Client: My target is a DUF1819 domain-containing protein from Bacteroidales: MSINDNKVKYDSGINVLGSIPDYVAMLEFICEYTGKNSESEQAFSFRTHKTFNRFLAAIKTSILQFANDDQKSMFLFAINSGDFSVREKLLVLFWQLVYGNTLFAKVTKEVFMKAVYQGRTSLSVIDVLSLLHHIKETEEGELNWSEETLKITASKYLTMLKKMNLAEGKTVKEICHPIITGQLFVYFIRWMVVTCPENRTLENPFVIFGFMDKRSIIERLKKVEYLTLWQINQMGEDVTIDLIDHE

My starting design is a 63-residue minibinder: DEFDFSGLDPDYVEKNYSGEAQIAEIRRNIIILKFFHQVFAFEGEDKEARRAAEIIEELENML

How does it sit?

Consultant: Every structure and outcome here is predicted, with no binding measured. The binder lays its second helix across the target. Binder Phe35 sits among target Ile20, Met26, Phe29, Phe52 and Ile59, flanked by binder Ile31, Ile32, Phe36, Val39 and Phe40. Toward either end, binder Arg28 and Glu43 form salt bridges with target Glu32 and Arg54, respectively. From the binder's opening loop, Phe3 reaches target His49 and Phe52.

Client: The first candidate is p.Gln38Arg. This helix glutamine rests on target Pro21 and Asp22, hydrogen-bonding to the latter's backbone. Is it expected to keep, gain or lose binding?

Consultant: Likely to lose binding, with no reliable placement on the target. Arginine might seem a partner for Asp22, but the site may need glutamine's size and backbone hydrogen bond.

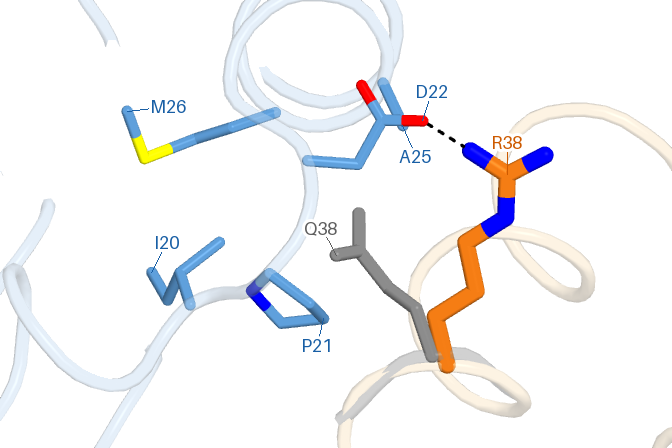
Binder p.Gln38Arg near target Pro21 and Asp22, with the old side chain gray, the new one orange and target residues blue. Each close-up shows one of several predicted models, with close polar atoms joined by dashes; the text goes by what most predictions agree on, which may be fewer bonds.

Client: How would you rate p.Gln38Tyr, replacing that same hydrogen-bonding glutamine: helps, hurts or neutral?

Consultant: It is predicted to hurt, and the docking is again uncertain. A rigid ring probably cannot reproduce glutamine's bond to the target loop.

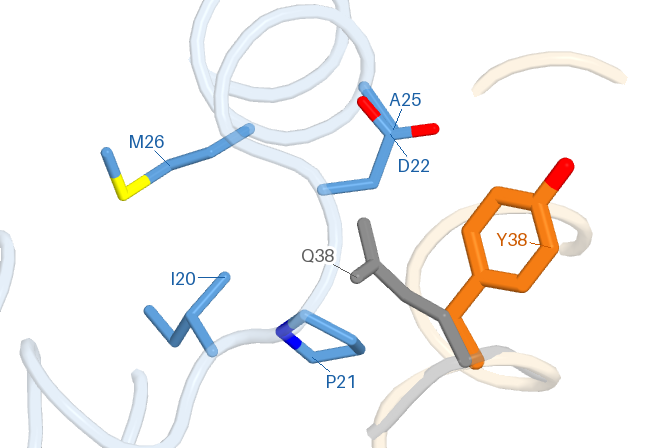
Binder p.Gln38Tyr near target Pro21, Asp22 and Ala25.

Client: Binder Asp1 only grazes target Thr48 and His49. Is p.Asp1Asn predicted to improve on the best design so far?

Consultant: No, roughly equal. Asparagine just brushes His49, so the charge at this tip seems to matter little. The starting design stays.

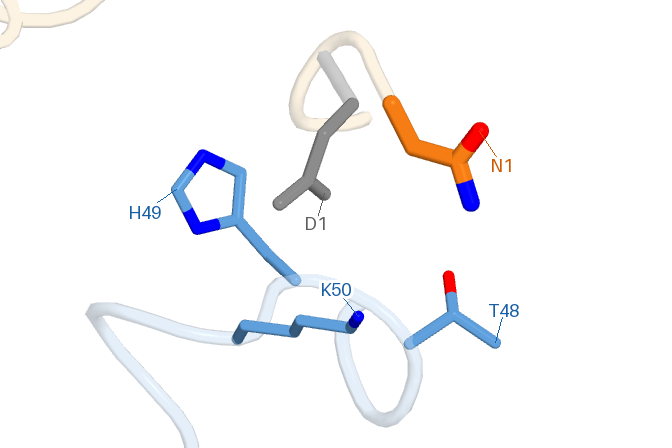
Binder p.Asp1Asn beside target Thr48, His49 and Lys50.

Client: In the helix, binder Phe36 lies against target Phe29 and Phe52. Does p.Phe36Glu leave predicted binding intact?

Consultant: No, it impairs it, and no dependable pose emerges. Burying a carboxylate against aromatic rings is probably too costly.

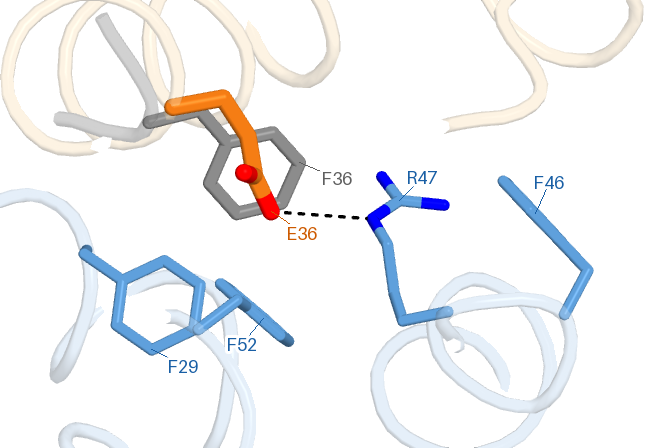
Binder p.Phe36Glu with target Phe29, Phe46 and Phe52.

Client: Next is p.Glu2Phe + p.Glu45Asp, both in binder loops. Glu2 skims target Thr48 and His49, while Glu45 touches and hydrogen-bonds to target Thr51. What is expected of binding?

Consultant: The pair is likely to keep it about level, and is not adopted. Phe2 hardly meets target His49, and Asp45 retains the hydrogen bond, which may explain the small effect. Binder Phe40 picks up target Thr51, while binder Phe35 loses target Phe52.

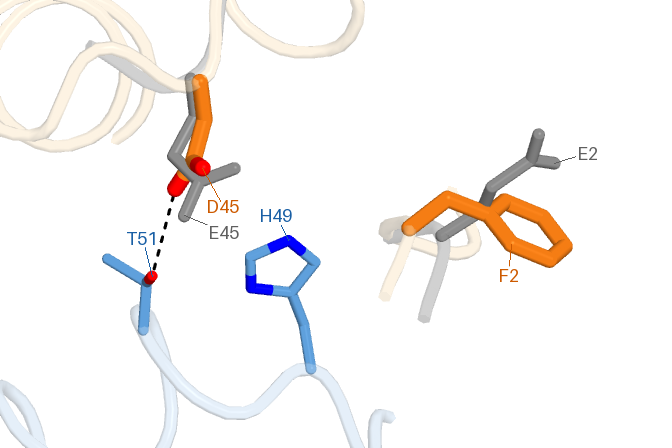
Binder p.Glu2Phe + p.Glu45Asp with target His49 and Thr51.

Client: Binder Phe42, late in the helix, leans on target Ser19 and Pro21. Does p.Phe42Glu help, hurt or do neither?

Consultant: It is predicted to help greatly, and becomes the best design so far. Glutamate touches the same residues, so the contacts alone do not explain the gain. Perhaps this edge of the site suits a polar, charged group better than an oily ring.

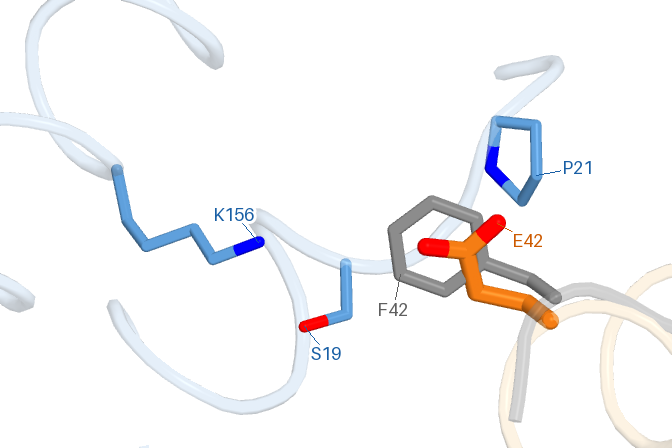
Binder p.Phe42Glu with target Ser19, Pro21 and Lys156.

Client: With Glu42 carried forward, would p.Phe35Ile be a predicted improvement? The ring it replaces contacts target Ile20, Met26, Phe29, Phe52 and Ile59.

Consultant: No, a large step backward, without a trustworthy pose. Isoleucine is hydrophobic too, but probably too short and branched to fill that pocket.

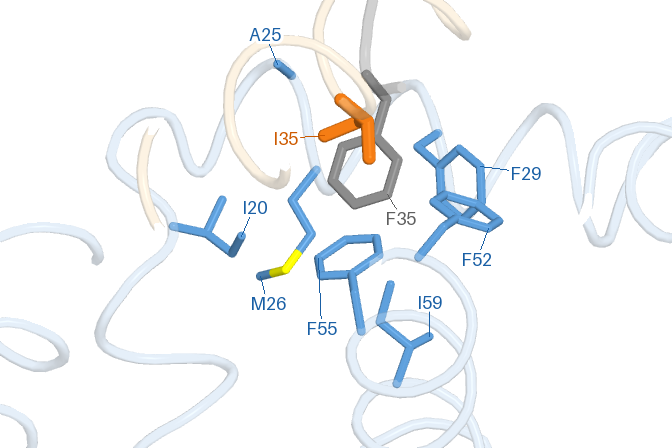
Binder p.Phe35Ile among target Ile20, Met26, Phe29, Phe52 and Ile59.

Client: Binder Arg28 lies along target Glu32 and forms a salt bridge with it. Does modelled binding survive p.Arg28Gln intact?

Consultant: No, it weakens. Glutamine still touches that glutamate but cannot make the salt bridge, which suggests the positive charge matters.

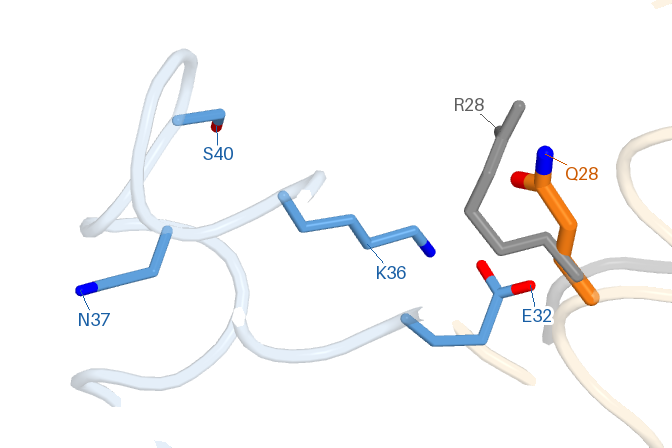
Binder p.Arg28Gln near target Glu32 and Lys36.

Client: Binder Asp1 now just brushes target His49. Should I expect p.Asp1Glu to keep, gain or lose binding?

Consultant: Likely to keep it much as it is, so Asp1 stays. The longer side chain reaches target Thr48 and His49 and hydrogen-bonds to the His49 backbone, while binder Leu8 meets target Phe46. Contacts from a presumably mobile terminus may be worth little.

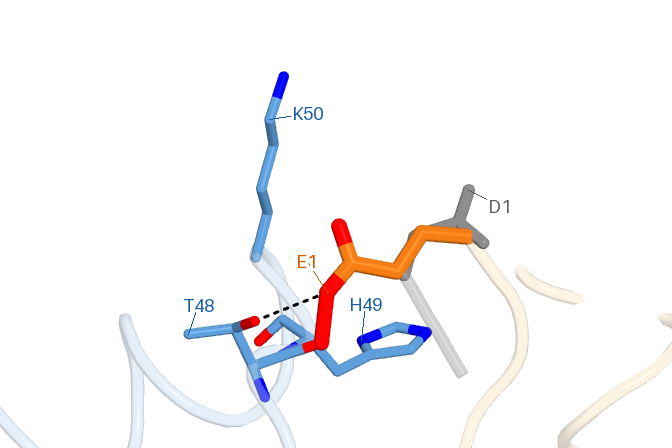
Binder p.Asp1Glu beside target Thr48 and His49.

Client: How do you rate p.Ile31Leu + p.Ile32Thr? In the binder helix, Ile31 contacts target Glu28 and Glu32, and Ile32 contacts target Phe29, Glu32 and Phe44.

Consultant: The pair is predicted to hurt badly, and its placement is unreliable. Threonine brings a hydroxyl to a partly aromatic surface and leucine reshapes the neighboring contact; either could be responsible.

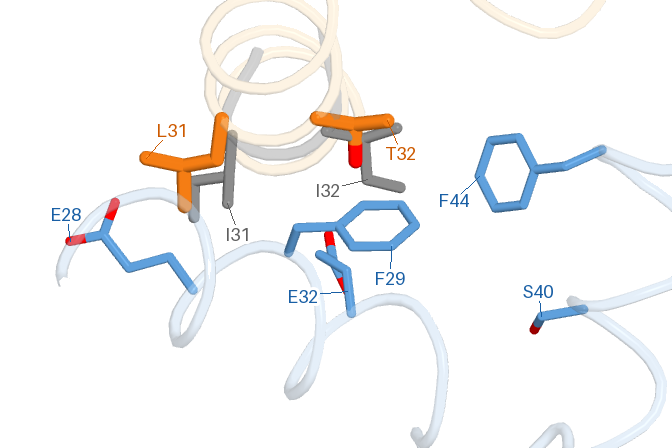
Binder p.Ile31Leu + p.Ile32Thr with target Glu28, Phe29, Glu32 and Phe44.

Client: Is p.Ile31Asp + p.Phe35Trp predicted to beat the best design so far? It replaces the isoleucine against target Glu28 and Glu32 and the ring in the hydrophobic pocket.

Consultant: No, it is far behind, with no convincing docking. Aspartate may be repelled by those glutamates, and tryptophan may overfill the pocket, but their effects cannot be separated.

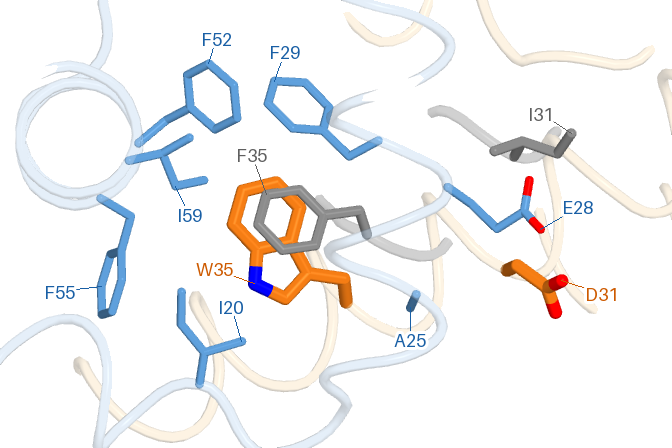
Binder p.Ile31Asp + p.Phe35Trp with target Glu28, Phe29, Phe52 and Ile59.

Client: Does p.Phe35Leu, replacing that same pocket-filling ring, leave predicted binding intact?

Consultant: No, it impairs it severely. Leucine keeps target Met26 and Phe29 but misses Ile20, Phe52 and Ile59, and binder Glu42 loses target Pro21. The pocket appears to need phenylalanine's reach and flat shape.

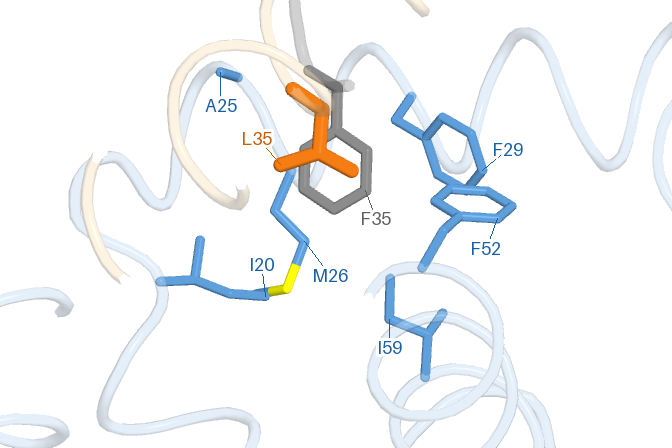
Binder p.Phe35Leu among target Ile20, Met26, Phe29, Phe52 and Ile59.

Client: What is expected of p.Phe36Ile, at the binder ring that lies on target Phe29 and Phe52: keep, gain or lose?

Consultant: Likely to gain binding, by a wide margin, making it the best design so far. Isoleucine keeps only the Phe52 contact, and binder Glu25 gains a salt bridge to target Lys36. A smaller side chain that is still nonpolar, unlike the earlier glutamate, may let the helix settle better.

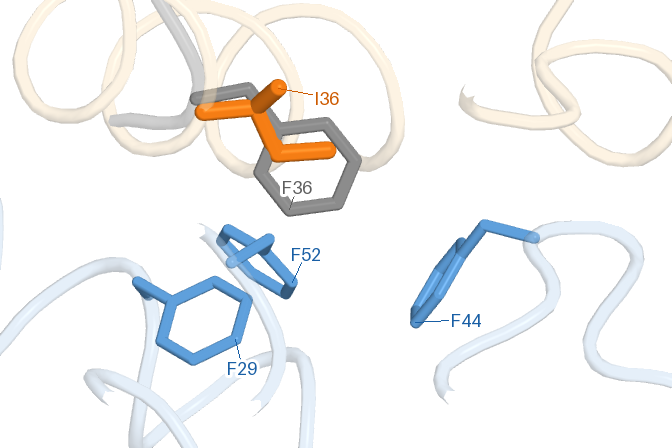
Binder p.Phe36Ile with target Phe29, Phe44 and Phe52.

Client: With Glu42 and Ile36 in the binder, how does p.Phe3Tyr + p.Ile31Leu rate? Phe3 rests on target His49 and Phe52, and Ile31 on target Glu28 and Glu32.

Consultant: It is predicted to hurt a great deal. Both positions keep their partners, and Tyr3 adds target Arg47, so the contacts offer no explanation. Leu31 now appears in two poor pairs, which makes it suspect, though it is never changed alone.

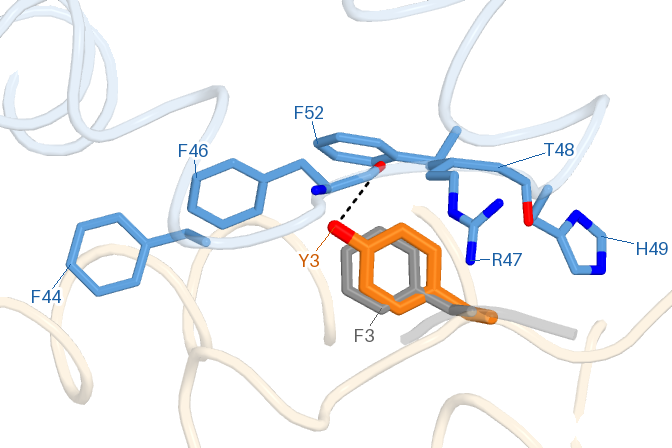
Binder p.Phe3Tyr with target Arg47, His49 and Phe52.

Client: Binder Phe40, on the helix, also rests on target His49 and Phe52. Is p.Phe40Leu a predicted improvement?

Consultant: No, roughly equal, so Phe40 stays. Leucine only grazes His49. Binder Glu45 and Glu48 also slip off that histidine, and Glu45 no longer presses against target Thr51. This packing seems dispensable.

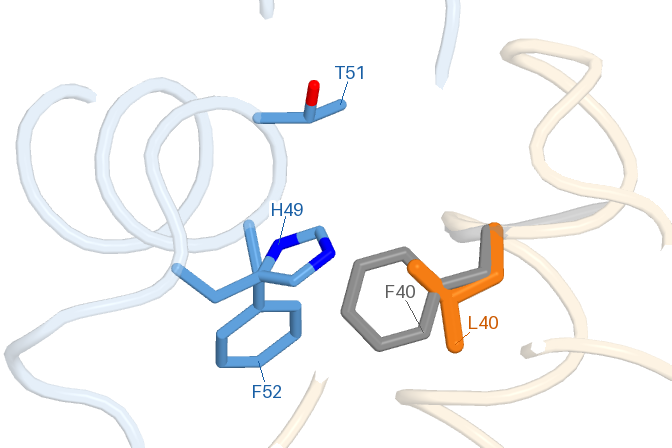
Binder p.Phe40Leu with target His49, Thr51 and Phe52.

Client: And does p.Phe40Tyr, adding a hydroxyl to the ring against target His49 and Phe52, preserve modelled binding?

Consultant: No, it impairs it. Yet tyrosine keeps both partners, adds target Thr51 and hydrogen-bonds to the His49 backbone. Binder Phe3, Asp4 and Ile32 gain contacts too, while binder Glu45 loses target His49. The contacts do not account for the decline; perhaps this spot tolerates less bulk more readily than an added polar group.

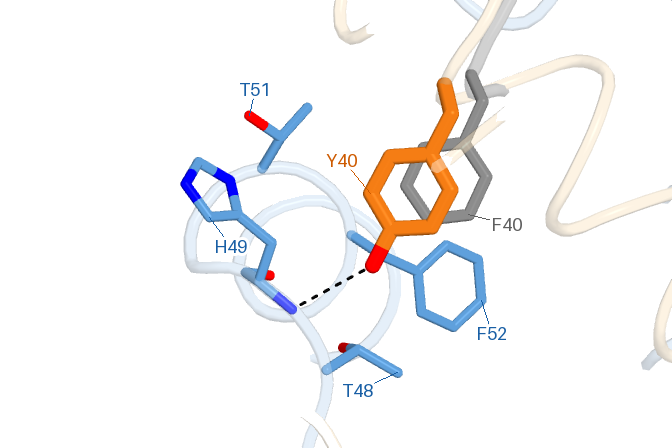
Binder p.Phe40Tyr with target Thr48, His49, Thr51 and Phe52.

Client: Binder Gln38 still touches target Pro21 and Asp22 and bonds to the Asp22 backbone. In the current design, is p.Gln38Tyr expected to keep, gain or lose binding?

Consultant: Likely to lose binding again. This time tyrosine settles against target Pro21, Asp22 and Ala25, but without the hydrogen bond. Extra packing apparently does not replace it.

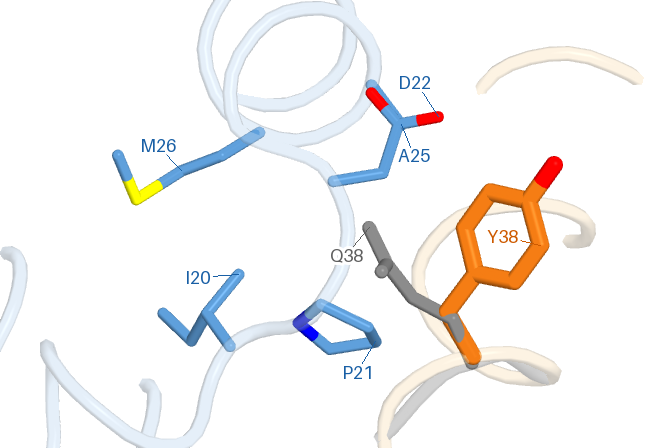
Binder p.Gln38Tyr near target Pro21, Asp22 and Ala25.

Client: How would you rate p.Leu8Phe + p.Ile36Val? Binder Leu8, in the opening loop, touches target Phe44, and binder Ile36 touches target Phe52.

Consultant: The pair is predicted to help, and is kept. Phe8 lies against target Gln42 and Phe46, while Val36 retains target Phe52. Binder Phe3 now reaches target Ser45, and the backbones of binder Asp4 and Gly7 hydrogen-bond to target Ser45 and Gln42, respectively. Binder Glu45 and Glu48 lose target His49. The loop may be better anchored, though neither mutation can take the credit alone.

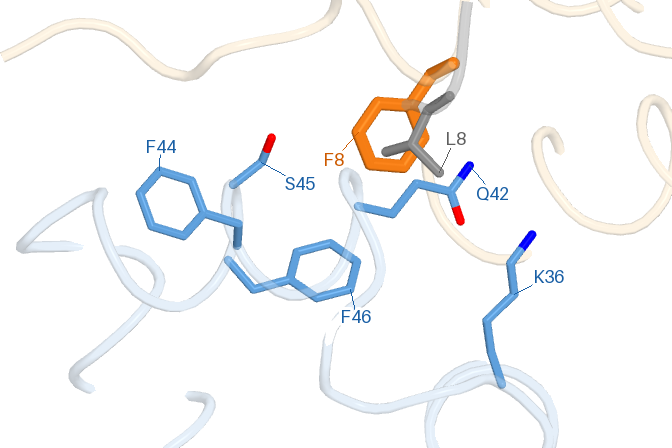
Binder p.Leu8Phe with target Gln42, Phe44, Ser45 and Phe46.

Client: Which design is best overall?

Consultant: That one, p.Leu8Phe + p.Phe36Val + p.Phe42Glu relative to the start. It is predicted to bind far better than the original, with a confidently modelled interface: DEFDFSGFDPDYVEKNYSGEAQIAEIRRNIIILKFVHQVFAEEGEDKEARRAAEIIEELENML

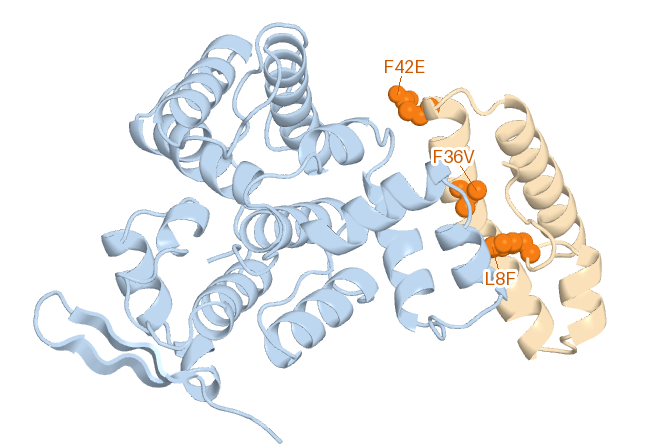
The final complex, with the target pale blue, the binder pale orange and side chains that differ from the start as orange spheres.

Client: So what does this target want from a binder?

Consultant: The predictions favor a helix with phenylalanine at 35, filling the pocket around target Met26, Phe29 and Phe52; isoleucine and leucine are poor substitutes. Binder position 36 does best with a smaller branched hydrophobe, isoleucine or valine, and badly with glutamate. Binder Ile31 and Ile32 are worth keeping, although that evidence comes only from paired mutations.

Around this core, the predictions favor binder Arg28 for its salt bridge to target Glu32, binder Gln38 for its bond to the target Asp22 backbone, and glutamate over phenylalanine at binder position 42. Binder Phe8, alongside Val36, appears to suit target Phe46. The binder's first residue is tolerant, and its position 40 accepts phenylalanine or leucine. Avoid tyrosine at 40, arginine or tyrosine at 38, and the assumption that more contacts mean stronger predicted binding.